The starting design was an antibody Fv that had no well-defined placement when modelled with its target, an Actinomycetes protein listed as Mucin-1 (possibly a single domain of it). All structures and outcomes here were computed from predicted interfaces, and none was confirmed by experiment.

Target sequence: MRKIPTVFQRDPENRKRVLPSANPECQWVLDGEGVATRKYDGTCVLLDDEGTWWARREVRPGRERPPGYRPVMTDENTGKTMGWEPVDQSSYATCHVEAVARSSAWKPGTYELIGPKINGNPEGVEGHELVAHADAERFELPRDLDGLRTWILAHPRYEGVVWHHPDGRRAKLKHRDFI

Starting design: VH: EVQLVESGGGLVQPGGSLRLSCAASGFTFSKSYMNWVRQAPGKGLEWVGEIRSRKHGLTTHYAESVKGRFTISRDDSKNSLYLQMNSLKTEDTAVYYCARRKGPFSITTNEKERKEPWGQGTTVTVSS VL: DIVMTQTPLSLSVTPGQPASISCKSSQSLLQAFFFNYLNWVLQKPGQSPQRLIYEASKRDSGVPDRFSGSGSGTDFTLKISRVEAEDVGVYYCMQTLDLLTFGQGTKLEIK

Folding the sequences together gives this model.
């Protein structure tokens, strides 16, 4: 699995920041293609067709994989493996039980698990919740670099934006890349 | 051992009917989406239809070429898939295979549940 | 429906030489959870189809390591590093994301 590319080119001298130029891989965003959705700051979980919940889990090189682990890919540069582990065996188990209890009907798909004990609660919610990625808040955004920079800096409460192309490509923009 | 065994093929005249069966073993049949695939003589593989699991409503979908003539059903207590073929045409002549598919959100660590075997097929010949 | 387009449709290879087959889908097969729902299937003469590769790049048990799959999203490739006589047959790419659809097949022959 490849990381989602950022709309602005990354600063090679300071990887925490971006340059005021477009990433060529994301030109389609500036061309007006794709749909923008809110990027939530939580952890990714998944409900499969069999009713099992999975949490995204990174495994470092040389470390044992957790029980029931389903690997997706290994990054050539870092040697880290990304995959899925059953949520009830993860560090998110208690948070997930609370979030699941908020509804009686869940559809298979990917969700963001957010709440008080997840990443310091950047979403500012009172309890643990599951936000379906398919239902993520949509934005109508400028399609030029200056407009995007201005917009994201004006909205410090959002972690960022993800664009979804109909052909499966994705692109992202994060608030912290501009501060 | 994960297996699919097709049966019920034979020679039939145009306009006739035939019922195919597929016996499954070695995996959780009731959780699988089940499919019929056919291959006409000298041609490639062609999808015929699908029936989803009971959890997903036992919904069916058919290739346009067979809609209204073919009906897929399943009996989870017998681990069996069926294809009722009515109003048969000469272009329905083919070897028929059953095949299992997992839904797009199906994740499992169980090696048996990841297997997608092919059976030997059963031959249907529609000729006058 | 997801349309699968396979090239070439026919391939004649000297034993020991590499072979490569391309498959393109009309929609991304990289859905849900970063898996590619793309299989490669071989049908040897007179036999039923058999799966070689699943999830675009993972070999089934018993498949020789000279077979490799690559690609993601809409573009996929099956490579045979050194073709052997037993590799003859018709190769199909097959998507499993939304129903089942197949490429036209690539007939591999030894010349």
């Amino acid at each position: 699995m490849r990381k989602i590319p950022t709309v602005f080119q990354r600063d090679p001298e300071n990887r925490k920041r971006v340059l005021p130029s477009a990433n060529p891989e994301c030109q389609w965003v500036l061309d007006g293609e794709g749909v923008a959705t809110r990027k939530y700051d939580g952890t990714c979980v998944l409900l499969d067709d069999e009713g099992t919940w999975w949490a995204r889990r990174e495994v470092r090189p040389g470390r044992e994989r957790p029980p029931g682990y389903r690997p997706v890919m290994t990054d050539e540069n870092t040697g880290k493996t990304m995959g899925w582990e059953p949520v009830d065996q993860s560090s998110y188990a208690t948070c997930h039980v609370e979030a699941v209890a908020r509804s009686s009907a869940w559809k298979p798909g990917t969700y963001e698990l957010i709440g008080p004990k997840i990443n310091g609660n950047p979403e500012g919610v009172e309890g643990h919740e599951l936000v379906a990625h398919a239902d993520a808040e949509r934005f109508e955004l400028p399609r030029d670099l200056d407009g995007l920079r201005t917009w994201i800096l004006a909205h410090p409460r959002y972690e960022g934006v993800v664009w979804h192309h109909p052909d499966g490509r994705r692109a992202k923009l994060k608030h912290r890349d501009f501060i | 051992e994960v297996q699919l065994v097709e049966s019920g093929g034979g020679l039939v005249q145009p306009g006739g009917s035939l019922r195919l069966s597929c016996a499954a073993s070695g995996f959780t049949f009731s959780k699988s989406y089940m499919n019929w695939v056919r291959q006409a003589p000298g041609k490639g593989l062609e999808w015929v239809g699908e029936i989803r699991s009971r959890k997903h409503g036992l919904t069916t979908h058919y290739a346009e070429s067979v809609k209204g003539r073919f009906t897929i059903s399943r009996d989870d207590s017998k681990n069996s898939l069926y294809l009722q073929m009515n109003s048969l045409k000469t272009e329905d002549t083919a070897v028929y295979y059953c095949a299992r598919r997992k839904g797009p959100f199906s994740i499992t660590t169980n090696e048996k549940e990841r297997k997608e075997p092919w059976g030997q097929g059963t031959t249907v010949t529609v000729s006058s | 429906d997801i349309v699968m387009t396979q090239t070439p449709l026919s391939l004649s290879v000297t034993p020991g030489q590499p072979a490569s087959i391309s498959c393109k889908s009309s929609q991304s097969l990289l859905q849900a959870f970063f898996f590619n729902y793309l299989n490669w299937v071989l049908q040897k003469p007179g036999q039923s189809p058999q799966r070689l590769i699943y999830e675009a790049s993972k070999r089934d048990s018993g498949v020789p390591d000279r077979f490799s799959g690559s690609g993601s999203g809409t573009d996929f490739t099956l490579k045979i590093s050194r073709v052997e006589a037993e590799d003859v047959g018709v190769y199909y790419c097959m998507q499993t994301l939304d129903l089942l659809t197949f490429g036209q097949g690539t007939k591999l022959e030894i010349k």

Numbering runs sequentially along each chain. Binder residues are marked VH or VL, and all others belong to the target. Each step was made on, and compared with, the baseline: the best design up to that point.

## Step 1: VH position 103

Under VH Gly103Phe, in CDR-H3, interaction with the target was predicted to be disfavoured. Neither version settled into a reliable pose, so no contacts explain the result. Glycine permits backbone shapes that phenylalanine resists, and the loop may have needed that freedom. The starting design remained the baseline.

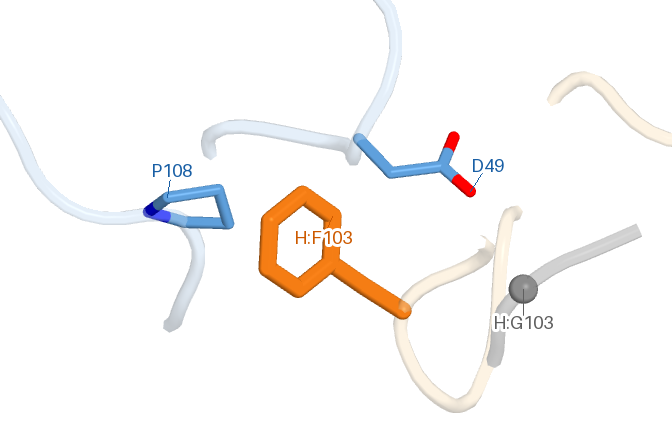
VH Gly103Phe, with the old side chain in gray, the new one in orange, and target Asp49 and Pro108 in blue. These views use one predicted model apiece and draw its polar contacts as dashes; the text follows the consensus of the predictions, so the two can differ.

## Step 2: VH position 105

Modelling suggested that, upon VH Phe105Met, the binder gained affinity for the target. A credible pose emerged, with this CDR-H3 methionine resting against target Asp48, Asp49 and Pro108. A slim, flexible side chain may have fitted this junction of strand and loops better than a rigid ring. The edit was carried forward.

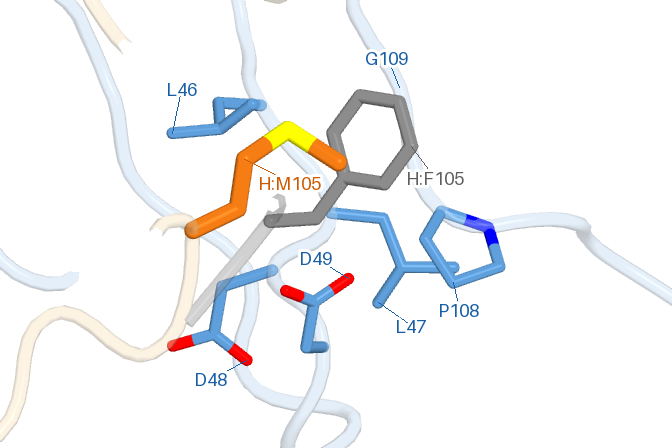
VH Phe105Met with target Leu46 to Asp49, Pro108 and Gly109.

## Step 3: CDR-H3 and CDR-L1

Here VH Pro104His + VL Ala32Tyr + VL Phe34Leu sharply lowered predicted binding. In the baseline, VH Pro104 grazed target Asp49, VL Ala32 lay at the edge of Leu46 and Thr110, and VL Phe34 leaned on Val72 and Trp84. After the edits, the pose became uncertain. Losing proline's rigidity or crowding a small site with tyrosine could have been responsible, but the effects could not be separated. None was kept.

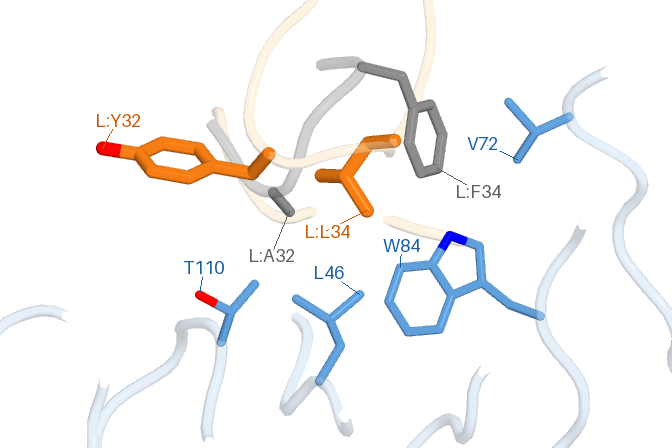
VL Ala32Tyr + VL Phe34Leu with target Leu46, Val72, Trp84 and Thr110.

## Step 4: VL position 32

The computed outcome of VL Ala32Glu for engagement of the target was a large loss. The alanine, in CDR-L1, had only brushed target Leu46 and Thr110, yet with glutamate the binder could no longer be placed reliably. A carboxylate is costly to bury without polar partners, and this baseline may not have positioned it to reach any. The edit was dropped.

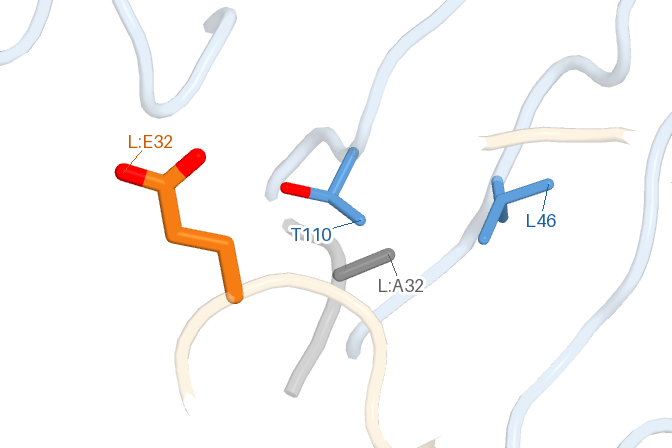
VL Ala32Glu with target Leu46 and Thr110.

## Step 5: CDR-H3, CDR-L1 and CDR-L2

Under VH Ser106Gln + VL Ser28Arg + VL Lys58Phe, the predicted interaction was essentially unaffected. VH Gln106 lost the serine's hydrogen bond to target Glu50. VL Arg28 moved a backbone hydrogen bond from target Pro166 to Asp167 and lay against Gly168 and Arg169. VL Phe58 met Pro71 and Val72, whereas the lysine had lacked a stable partner.

The pose also shifted. VH Lys31 replaced VH Lys102 in a salt bridge with target Glu50, and VH Lys55 bonded to the Asp49 backbone, while VH Ile107 left Trp84 and VL Phe34 left Val72. Gains and losses apparently cancelled, and the baseline stood.

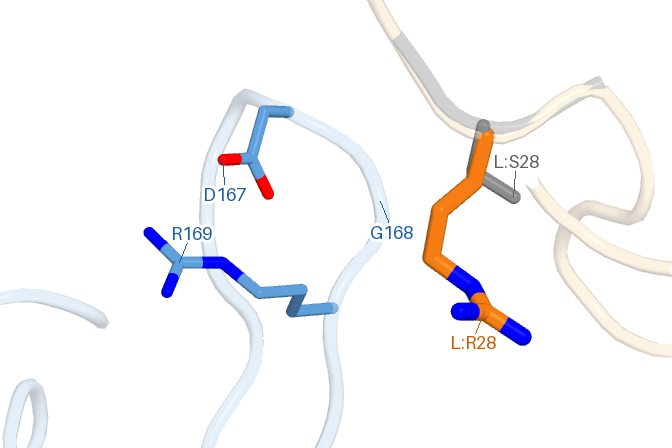
VL Ser28Arg with target Asp167, Gly168 and Arg169, the old binder laid onto the new pose.

## Step 6: VH 106 and 114, VL 34

Modelling suggested that, upon VH Ser106Tyr + VH Arg114Leu + VL Phe34Gly, the binder gained a great deal of affinity. VH Arg114, in CDR-H3, had held its positive charge near target Arg70. Leucine removed that likely repulsion and nestled against the same arginine. VH Tyr106 stayed against Glu50 without the serine's hydrogen bond. VL Gly34 gave up the ring's contacts with Val72 and Trp84, merely skimming Met1 and Val72, and may have let CDR-L1 settle differently.

As the pose shifted, VH Lys31 and VH Lys55 formed salt bridges with target Glu50 in place of VH Lys102. VH Ile107 left Trp84, and VL Ser28 lost its backbone bond to Pro166. Step 5 had shown a similar rearrangement without benefit, so relief of the repulsion is an attractive explanation, though no edit was isolated. All three entered the baseline.

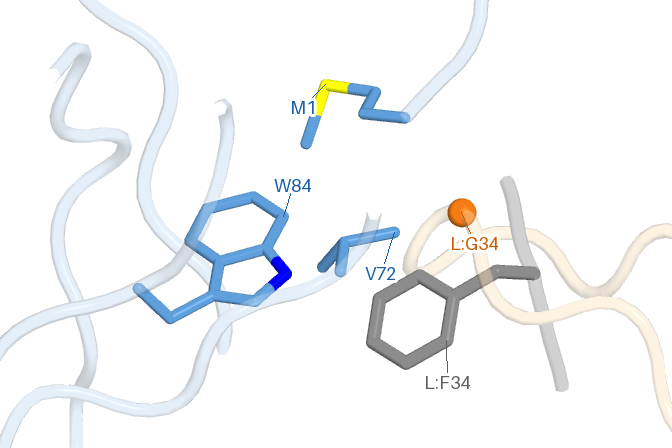
VL Phe34Gly with target Met1, Val72 and Trp84.

## Step 7: VL position 32

Here VL Ala32Glu raised predicted binding. Where alanine had just reached target Thr110, glutamate lay along Gly109 and Thr110 and hydrogen-bonded to both the threonine's backbone and its side chain. The same edit had fared badly in step 4. The intervening edits probably brought these polar partners within reach, showing how a substitution's value can depend on its background. This time it was kept.

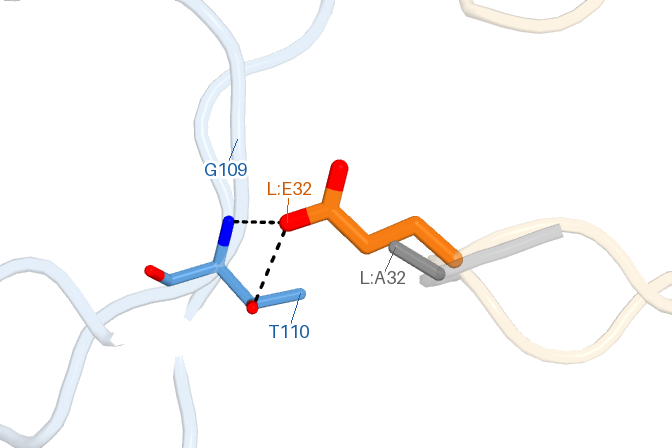
VL Ala32Glu with target Gly109 and Thr110.

## Step 8: VL position 58

The computed outcome of VL Lys58Leu for target engagement was no appreciable change. This CDR-L2 lysine had sat near the like charge of target Arg70 while donating a hydrogen bond to the Pro71 backbone. Leucine removed both features and only grazed Arg70, while VL Ser28 gained contact with Asp167. The lost bond may have offset the relief from repulsion. The baseline kept its lysine.

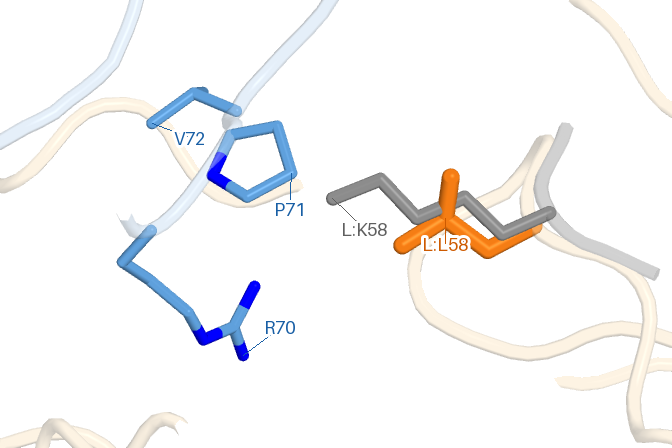
VL Lys58Leu with target Arg70, Pro71 and Val72.

## Step 9: VH 109, VL 32 and 33

Under VH Thr109Val + VL Glu32Arg + VL Phe33Tyr, interaction was predicted to be strongly disfavoured. VH Val109 kept the threonine's contacts with target Gly68 and Arg70 and added Trp54. VL Arg32, however, lost the hydrogen bonds to Thr110, making only glancing contact there and at His164. VL Tyr33 retained Leu46, Thr110 and its backbone bond to Trp84, but lost Asp48 and Gly109. The CDR-L1 edits were the likelier cause, since arginine cannot replace glutamate as a hydrogen-bond acceptor and tyrosine's hydroxyl needs extra room. All were discarded.

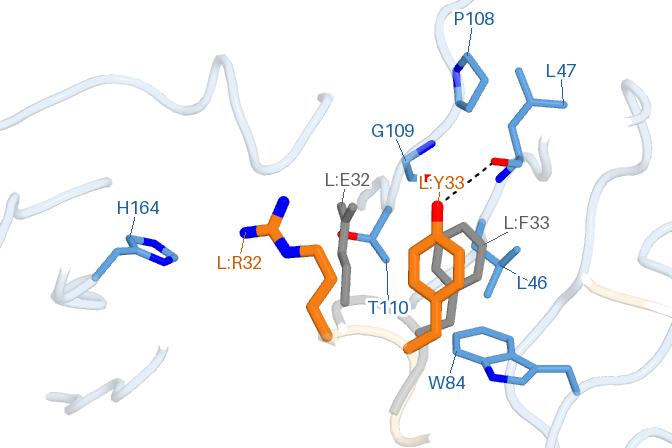
VL Glu32Arg + VL Phe33Tyr with target Leu46, Trp84, Gly109, Thr110 and His164.

## Step 10: VL position 34

Modelling suggested that, upon VL Gly34Ala, the binder retained roughly the same affinity. The added methyl group rested on target Met1, which glycine had scarcely reached. The position evidently tolerated either small residue, and glycine stayed in the baseline.

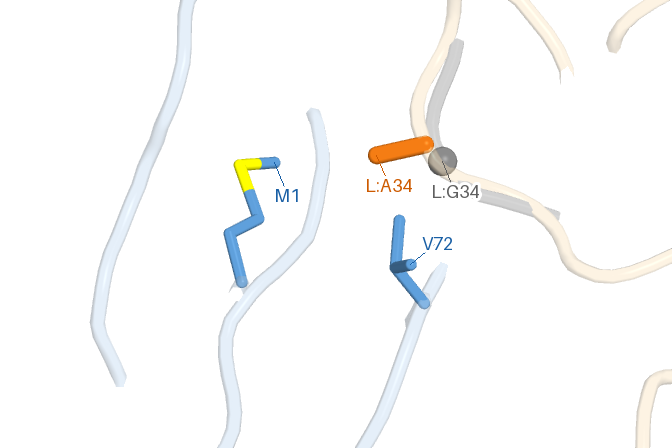
VL Gly34Ala with target Met1 and Val72.

## Step 11: VL 28, 33 and 35

Here VL Ser28Asn + VL Phe33Tyr + VL Phe35Lys greatly lowered predicted binding, and no dependable pose remained. VL Ser28 had been peripheral, near target Asp167. By contrast, VL Phe33 had covered Leu46, Asp48, Gly109 and Thr110, and VL Phe35 had covered Arg70, Val72 and Trp84. Putting lysine on a hydrophobic patch beside an arginine was a plausible cause, though the other edits may have contributed. The baseline was unchanged.

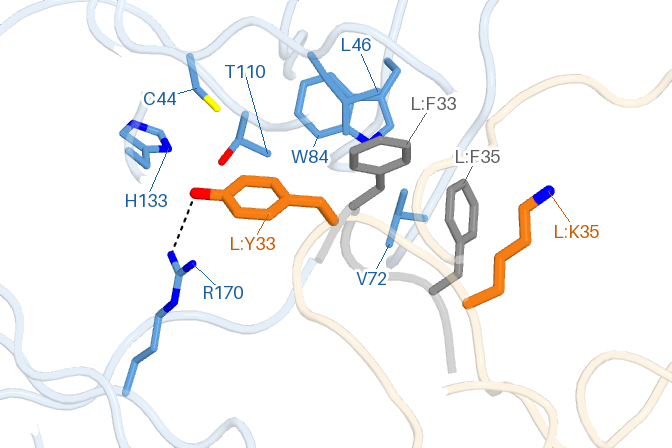
VL Phe33Tyr + VL Phe35Lys with target Leu46, Val72, Trp84 and Thr110.

## Step 12: VL position 35

The predicted outcome of VL Phe35Ile for target engagement was a large loss. Isoleucine no longer reached target Trp84 and only skimmed Arg70 and Val72. Elsewhere, VH Leu114 came away from Arg70 and VL Glu32 from Gly109. New contacts by VH Met105 and VL Phe33 did not compensate, nor did VH Lys102 moving away from Arg70. Hydrophobicity alone seemed insufficient without the ring's reach and flat face. Phenylalanine was retained.

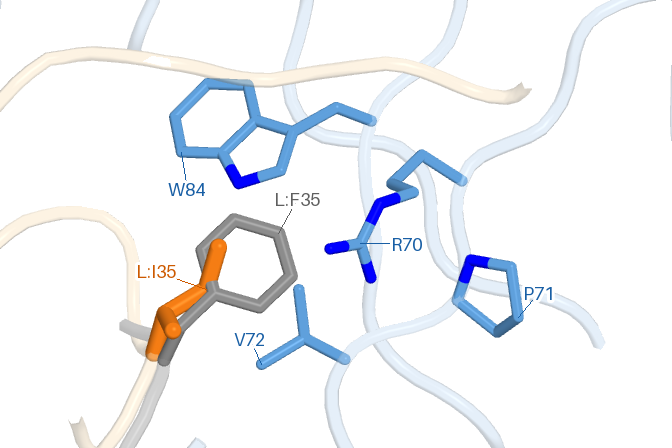
VL Phe35Ile with target Arg70, Pro71, Val72 and Trp84.

## Step 13: VL position 32

Under VL Glu32Gln, the modelled interaction was strongly disfavoured. Glutamine still touched target Thr110 and bonded to its side chain, but lost the bond to its backbone and the contact with Gly109. Because glutamine and glutamate are nearly the same size, the result pointed to the charged carboxylate, a stronger acceptor for a backbone NH. The baseline kept glutamate.

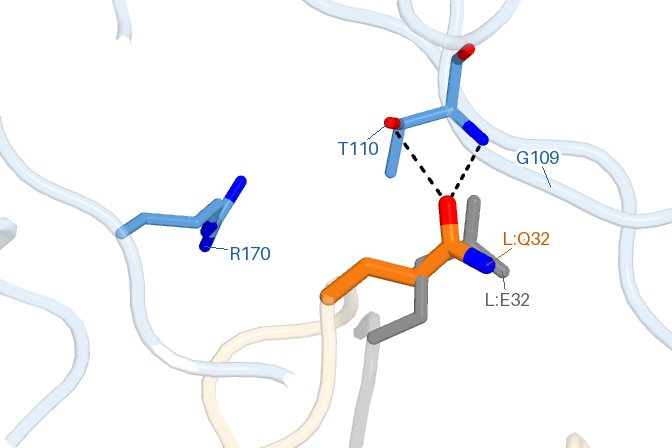
VL Glu32Gln with target Gly109, Thr110 and Arg170.

## Step 14: CDR-H2 and CDR-H3

Modelling suggested that, upon VH His56Asn + VH Met105Arg + VH Thr109Val, the binder's affinity stayed about level. VH Asn56, in CDR-H2, lost the histidine's hydrogen bond to target Asp49, while VH Val109 again added Trp54. VH Arg105 preserved the methionine's backbone bond to Asp49 and its contacts with Asp49 and Pro108, suggesting that another long, flexible side chain could serve. VL Glu32 lost its bond to the Thr110 side chain but kept the one to the backbone, consistent with the latter mattering more. The edits were not adopted.

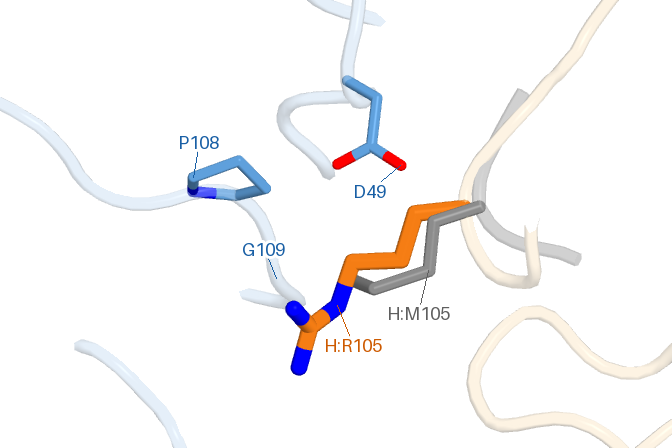
VH Met105Arg with target Asp49, Pro108 and Gly109.

## The resulting design

The best design came from step 7 and carried VH Phe105Met + VH Ser106Tyr + VH Arg114Leu + VL Ala32Glu + VL Phe34Gly. Its interface was confidently modelled, and its predicted binding was far better than that of the start.

Final design: VH: EVQLVESGGGLVQPGGSLRLSCAASGFTFSKSYMNWVRQAPGKGLEWVGEIRSRKHGLTTHYAESVKGRFTISRDDSKNSLYLQMNSLKTEDTAVYYCARRKGPMYITTNEKELKEPWGQGTTVTVSS VL: DIVMTQTPLSLSVTPGQPASISCKSSQSLLQEFGFNYLNWVLQKPGQSPQRLIYEASKRDSGVPDRFSGSGSGTDFTLKISRVEAEDVGVYYCMQTLDLLTFGQGTKLEIK

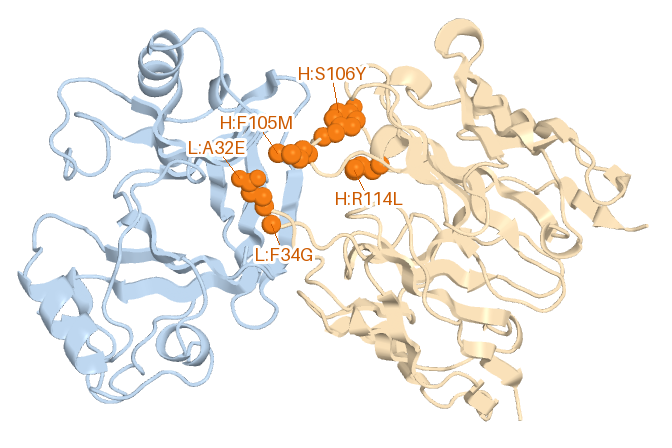
The whole final complex, with the target in pale blue, the binder in pale orange, and side chains that differ from the start as orange spheres.

## What the target wants from a binder

The predictions favoured a CDR-L1 fitted closely to the target's strands. Single edits gave the clearest support to an aromatic ring at VL 35, against Arg70, Val72 and Trp84, and to glutamate at VL 32, provided it could reach the Thr110 backbone. Between them, the favoured designs had phenylalanine at VL 33 and a small residue at VL 34.

On VH, the predictions favoured a long, flexible side chain at position 105, beside target Asp49 and Pro108. In the final model, VH Lys31, VH Lys55, VH His56 and VH Tyr106 surrounded the acidic Asp49–Glu50 loop, and VH Ile107 covered Leu46 and Trp54. Target Arg70 was met by the VH Thr108 backbone, the side chains of VH Thr109 and VH Leu114, and a salt bridge from VL Glu55. These roles rested on modelled contacts rather than isolated edits.

The predictions argued against isoleucine at VL 35, glutamine at VL 32 and, in the starting design, phenylalanine at VH 103. Less certainly, because the edits came in groups, they also argued against tyrosine at VL 33 and positive charge at VL 32, VL 35 or VH 114.